Engineer: What is the target, and where does the binder sit?

Analyst: It is a protein, or possibly one domain of it, encoded by extrachromosomal DNA RGI00343 from an uncultured bacterium. The site spans strands and loops, mixing acidic and hydrophobic side chains.

Engineer: The binder is a nanobody, and numbering runs sequentially along each chain.

Target: MQAMLQGKFMEQKSRTSKKTGEVIPLACIYSGGEVVEVVNADLSELEFGTEVSIPVLISSGNYGLYVRAVVDEE

Starting binder: EVQLVESGGGLVQAGGSLGLSCSASGLILRSYNVGWYRQAPGKQREFVARILAVGATSYADTVKGRFTISRDNAKNTVYLQMNSLKPEDTAVYYCSSRKKGGPDYWGQGTLVTVSS

Computed backbone of the complex, before any changes:
Amino acid sequence: MQAMLQGKFMEQKSRTSKKTGEVIPLACIYSGGEVVEVVNADLSELEFGTEVSIPVLISSGNYGLYVRAVVDEE
Amino acid sequence: EVQLVESGGGLVQAGGSLGLSCSASGLILRSYNVGWYRQAPGKQREFVARILAVGATSYADTVKGRFTISRDNAKNTVYLQMNSLKPEDTAVYYCSSRKKGGPDYWGQGTLVTVSS
Repeated sequence: MQAMLQGKFMEQKSRTSKKTGEVIPLACIYSGGEVVEVVNADLSELEFGTEVSIPVLISSGNYGLYVRAVVDEE
Repeated sequence: EVQLVESGGGLVQAGGSLGLSCSASGLILRSYNVGWYRQAPGKQREFVARILAVGATSYADTVKGRFTISRDNAKNTVYLQMNSLKPEDTAVYYCSSRKKGGPDYWGQGTLVTVSS
């Protein structure tokens, strides 16, 4: 499901994929009283507390909602 | 080789609207963080709006609710729709693009004059 996530940019994080060794950016966005981690989003250009609107893909996983950036690789 | 060209500037009365365009050649804007900045005479260049490669958008407080940034990938163009214009919006507007680890690119600017 595609949606627009609106909130405040809190923190840029990353993780390394064990499968590929790739460094995957993670952006933490405070929205609706919660911090949402957006996978595959590099918002490091933004300052802490910047209000942002970002398109995301939301899917269900075994551990709750999975939120990731809309990536148009083509 | 890389060229960013702003267009759409002009003279408009306060309360009016104006749409700016930033067209690129020599690079694919979708892969870049693209921003609009402005500089009024005697002032420092200031941030207006940006759209990041991942589609995230953010605005300066002074323009929130009045300006909208968008991107058309088919035309390799980023837009700034400016509504409810005020005399204090008078400035030269610049388009800029950047990618992590690369240089910043800038256009030549387009003049927007808002008369009272």

How do they meet?

Analyst: All structures and outcomes here are computed, so they are plausible but untested. The binder's Asn33, Arg50 and Arg98 surround target Glu45, while its CDR2 loop lies against target Leu43, Leu46 and a neighboring strand. Each step is compared with the reference, the best design so far.

Engineer: The first replacement is p.Thr57Tyr. In CDR2, Thr57 makes a backbone hydrogen bond with target Ser53. What happens?

Analyst: It is predicted to be harmless but no gain, so the reference stays. Tyrosine keeps that bond and packs against target Met4 and Ser53, while binder Lys64 loses its salt bridge to target Glu51. These effects may cancel.

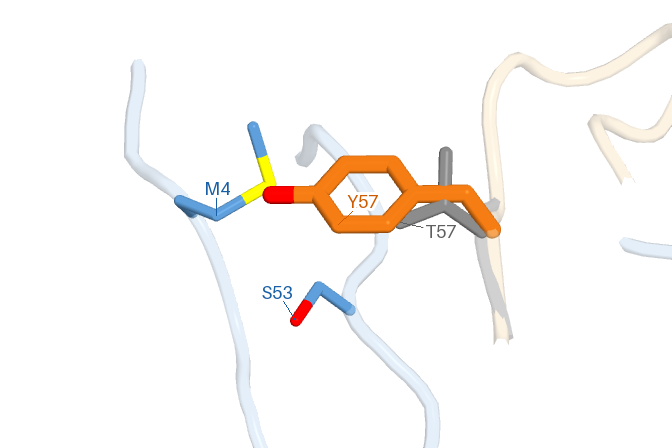
Replacement p.Thr57Tyr near target Met4 and Ser53, with the old side chain gray, the new one orange and target residues blue. Only one of the repeated predictions is pictured each time, with dashes for its possible hydrogen bonds; the text follows the consensus of the predictions, so the two can differ.

Engineer: What about p.Thr57Tyr together with p.Ser31His? Ser31, in CDR1, has no steady target contact.

Analyst: The pair comes out ahead in the prediction and becomes the reference. Tyr57 behaves as before, again with the Lys64 bridge lost, and His31 grazes target Glu74. Since tyrosine alone is neutral, histidine seems to make the difference, though so faint a contact hardly explains it.

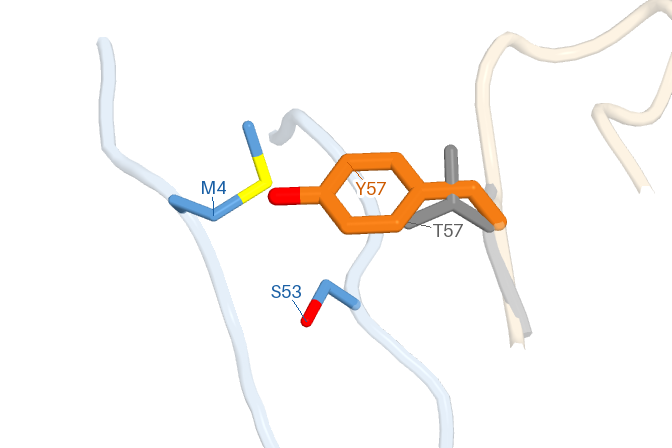
Replacement p.Thr57Tyr beside target Met4 and Ser53.

Engineer: In CDR1, Arg30 now rests against target Asp72. How does p.Arg30Glu fare?

Analyst: It is expected to be a weaker binder. Glutamate puts a negative charge close to Asp72, and the two probably repel.

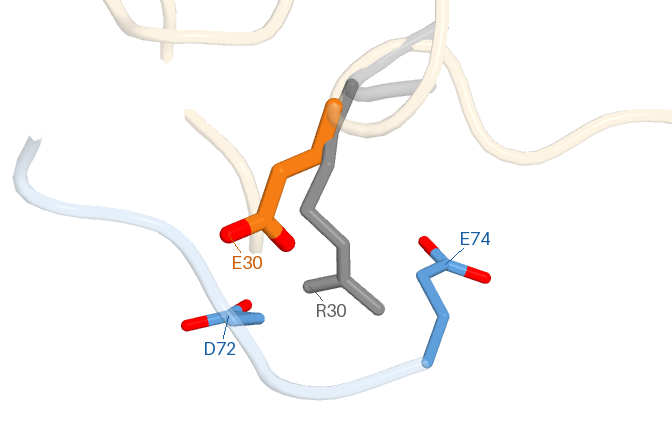
Replacement p.Arg30Glu with target Asp72 and Glu74.

Engineer: Next come p.Val54Tyr and p.Ser58Thr together, both in CDR2. Val54 lightly touches a patch including target Ala41, Leu43, Ile54 and Ala69. Ser58 brushes target Leu46, Thr50, Glu51 and Val52.

Analyst: This design falls far behind in the prediction, with no reliable placement on the target. Tyrosine may be too bulky, or threonine's branch may fit poorly, but neither can be singled out.

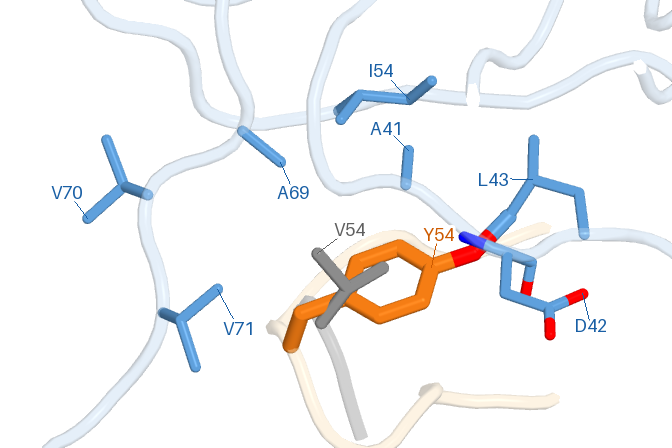
Replacement p.Val54Tyr amid target Ala41, Leu43, Ile54 and Ala69.

Engineer: Tyr57 packs against target Met4 and Ser53. What does p.Tyr57His do?

Analyst: It is predicted to be harmful. Histidine keeps the backbone bond and packing with Ser53 but loses Met4. That may contribute, although threonine also lacks this contact and ties with tyrosine.

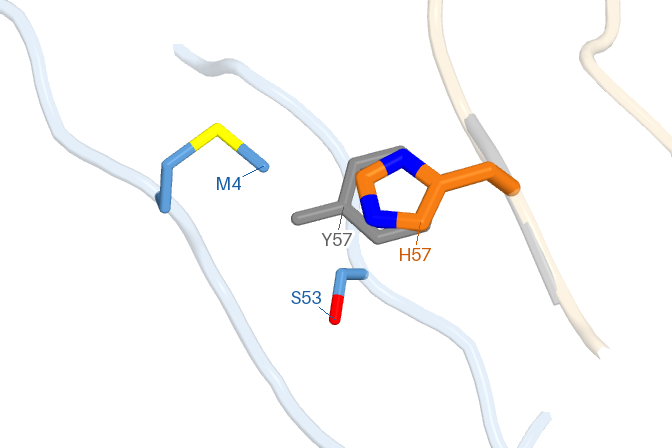
Replacement p.Tyr57His near target Met4 and Ser53.

Engineer: And p.Ser58Gly on its own, removing the side chain that skims target Leu46 and Thr50 to Val52?

Analyst: A much weaker binder is expected, and its position on the target becomes uncertain. Glycine allows more backbone motion, which could loosen the stretch beside the bond to target Ser53.

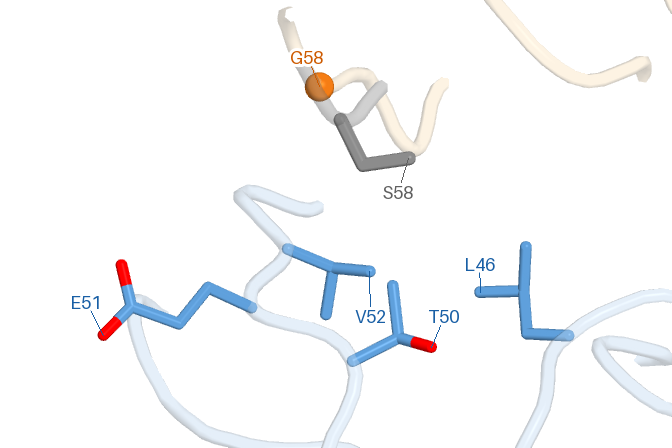
Replacement p.Ser58Gly with target Leu46, Thr50, Glu51 and Val52.

Engineer: How about p.Tyr57Trp, putting a larger ring where tyrosine meets target Met4 and Ser53?

Analyst: It comes out far behind in the prediction. Yet tryptophan keeps the same packing and backbone bond, and binder Val54 gains packing against target Ala41. The contacts do not explain the drop.

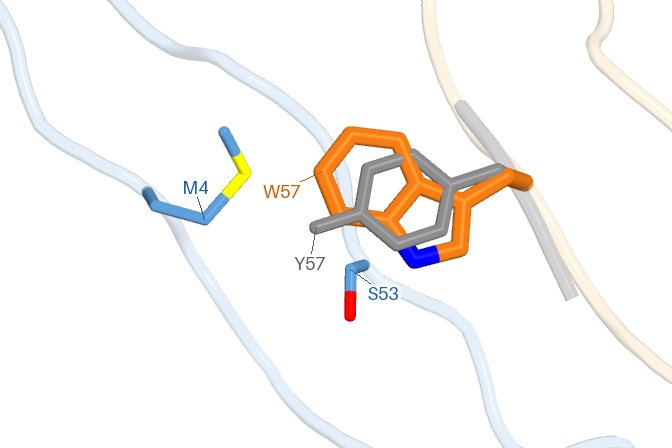
Replacement p.Tyr57Trp beside target Met4 and Ser53.

Engineer: Gly55, in CDR2, makes only glancing contact with target Ser53 and Pro55. What follows from p.Gly55Glu?

Analyst: That is predicted to be very harmful, leaving no dependable binding arrangement. The loop may need a backbone shape that glycine adopts easily, and added negative charge could also be unwelcome on this acidic surface.

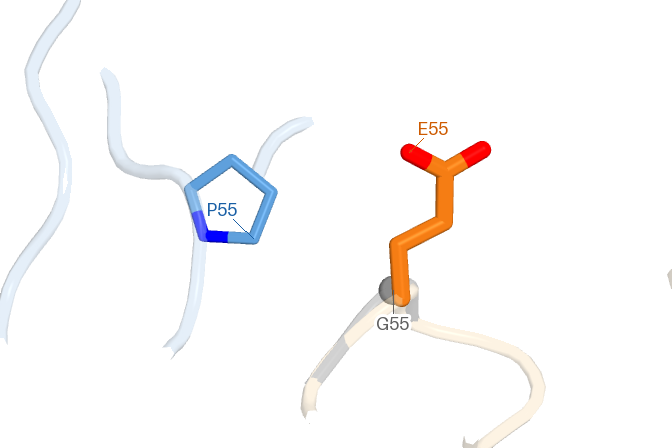
Replacement p.Gly55Glu near target Pro55.

Engineer: Then take p.Gly55Pro, at that same glycine beside target Ser53 and Pro55.

Analyst: The prediction puts it behind. The new proline packs against target Asp72, which also gains a salt bridge from binder Arg71 and a hydrogen bond from binder Asn73. Binder Val54 picks up target Ala41, but Arg30 loses its packing on Asp72 and Tyr57 loses Met4. The rigid proline probably shifts the loop, and the added contacts do not compensate.

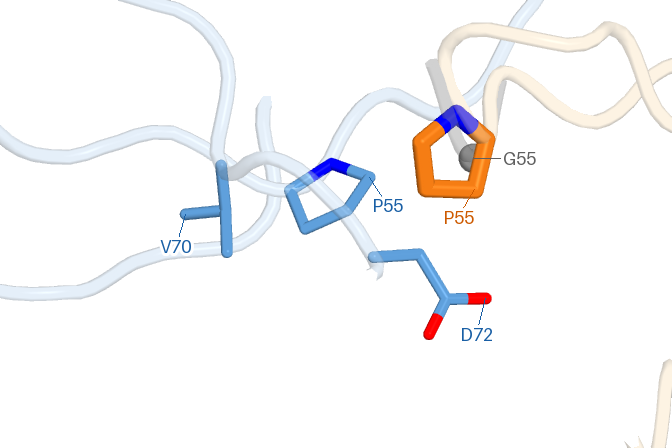
Replacement p.Gly55Pro with target Pro55, Val70 and Asp72.

Engineer: What if p.Ser58Tyr enlarges the serine that lightly meets target Leu46 and Thr50 to Val52?

Analyst: Binding is expected to be weaker. Tyrosine hydrogen-bonds to target Glu45 and packs against Leu46, Thr50 and Val52. However, the binder loses packing between its Asn33 and Glu45, its Arg50 and Leu46, and its Leu52 and Leu43. The ring seems to make room at its neighbors' expense.

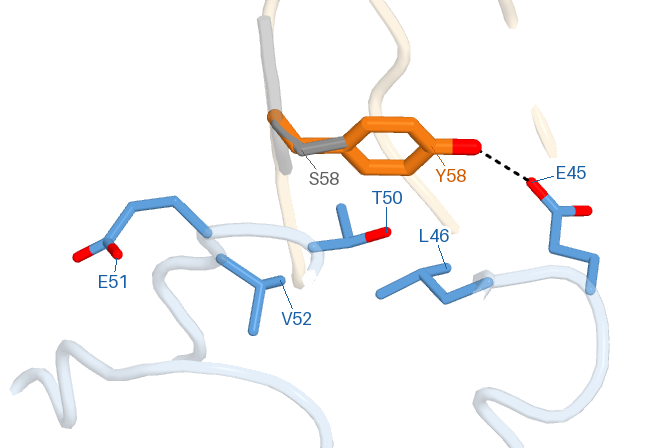
Replacement p.Ser58Tyr among target Glu45, Leu46, Thr50 and Val52.

Engineer: Leu52, in CDR2, lies against target Leu43 and Leu46. Where does p.Leu52Val land?

Analyst: Far behind in the prediction, without a convincing docked position. The shorter valine probably cannot reach both leucines, leaving a gap in the hydrophobic center of the interface.

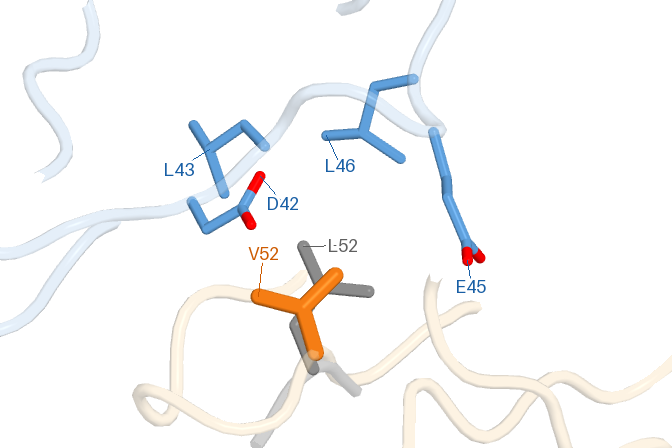
Replacement p.Leu52Val facing target Leu43 and Leu46.

Engineer: Now p.Ser58Asn, again at the serine with faint contacts to target Leu46 and Thr50 to Val52.

Analyst: This is predicted to be helpful, and it joins His31 and Tyr57 in the new reference. Asparagine packs against Thr50. It appears long enough to reach the target without tyrosine's crowding.

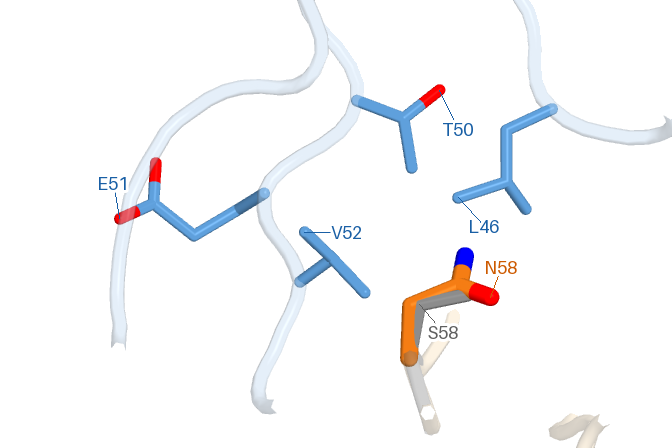
Replacement p.Ser58Asn with target Leu46, Thr50, Glu51 and Val52.

Engineer: Asn33, in CDR1, hydrogen-bonds to target Glu45 and packs against it. What comes of p.Asn33Ile?

Analyst: It is expected to be a far weaker binder. Isoleucine still packs there but cannot make the hydrogen bond, and binder Arg50 loses its salt bridge to Glu45. Binder Lys100 gains a hydrogen bond to target Ser44, which is likely poor compensation for depriving a charged group of its polar partners.

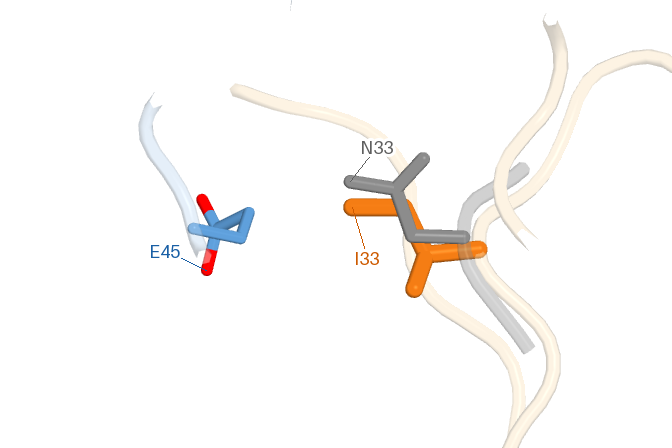
Replacement p.Asn33Ile beside target Glu45.

Engineer: What about p.Leu52Phe, where the leucine contacts target Leu43 and Leu46?

Analyst: A stronger binder is expected, and Phe52 carries forward in the reference. The ring keeps both leucines and adds packing against target Glu45. Binder Val54 gains contact with target Ala41, while Arg50 stops packing against Leu46. Taken with the valine result, this suggests the spot rewards more hydrophobic bulk.

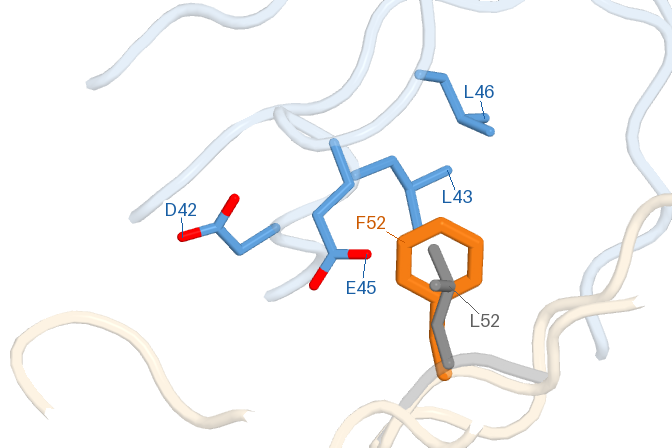
Replacement p.Leu52Phe with target Leu43, Glu45 and Leu46.

Engineer: Arg50, in CDR2, packs against target Glu45 and forms a salt bridge with it. How does p.Arg50Lys compare?

Analyst: It comes out behind in the prediction. Lysine keeps the salt bridge but loses the packing, so arginine's broad, flat tip probably supplies a fit that charge alone cannot.

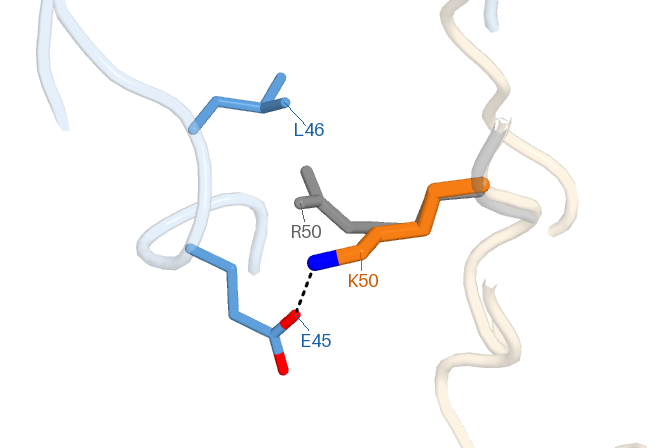
Replacement p.Arg50Lys near target Glu45 and Leu46.

Engineer: And p.Asn33Gln, lengthening the amide that bonds to and packs against target Glu45?

Analyst: The change is predicted to be harmful. The hydrogen bond survives, but both this residue and binder Phe52 lose their packing on Glu45. The extra carbon likely disturbs a snug arrangement.

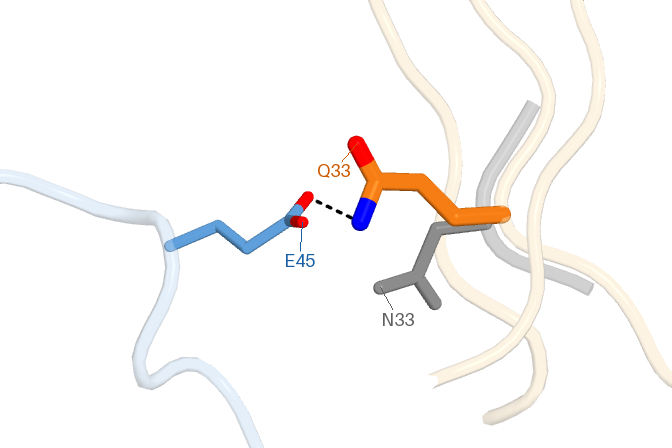
Replacement p.Asn33Gln beside target Glu45.

Engineer: What does p.Arg50Pro do, given the arginine's salt bridge and packing with target Glu45?

Analyst: The prediction places it far behind, with no trustworthy pose for the complex. Proline removes both charge and reach, and may also distort the binder's strand.

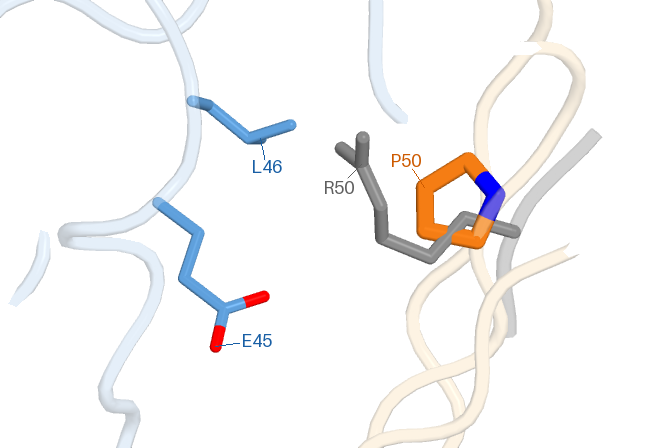
Replacement p.Arg50Pro near target Glu45 and Leu46.

Engineer: Which design is best overall?

Analyst: The one carrying p.Ser31His, p.Leu52Phe, p.Thr57Tyr and p.Ser58Asn. It comes out far ahead of the start in the prediction, with a confidently modelled interface.

Its sequence is: EVQLVESGGGLVQAGGSLGLSCSASGLILRHYNVGWYRQAPGKQREFVARIFAVGAYNYADTVKGRFTISRDNAKNTVYLQMNSLKPEDTAVYYCSSRKKGGPDYWGQGTLVTVSS

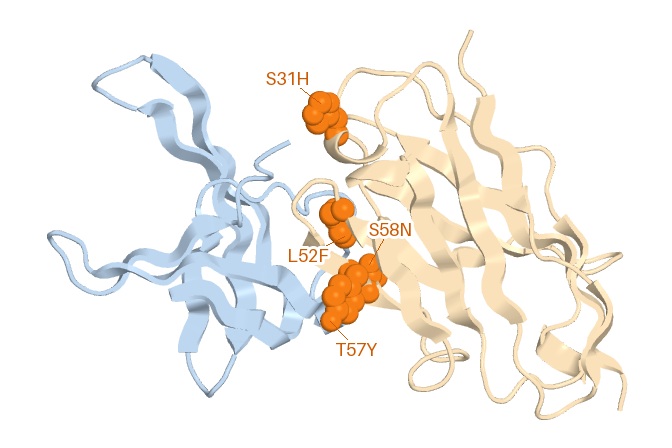
The whole final complex, with the target pale blue, the binder pale orange and side chains that differ from the start as orange spheres.

Engineer: So what does this target want from a binder?

Analyst: The predictions favor surrounding target Glu45 with well-fitted polar partners: asparagine at binder position 33 and arginine at 50, alongside the unvaried Arg98. Target Leu43 and Leu46 suit a large hydrophobic residue at 52, with phenylalanine the best tried.

Further along CDR2, they favor glycine at 55, tyrosine at 57 with its backbone bonded to target Ser53, and a medium-sized asparagine at 58 against target Thr50. Val54 and Ala56 supply hydrophobic packing in the best design, though neither is varied alone. At the acidic edge around target Asp72 and Glu74, Arg30 and His31 are preferred.

They argue against glutamate at 30 or 55, proline at 50 or 55, shrinking 52, histidine or tryptophan at 57, and glycine or tyrosine at 58. Around Glu45, even conservative replacements fall behind, so the fit seems to matter as well as the chemistry.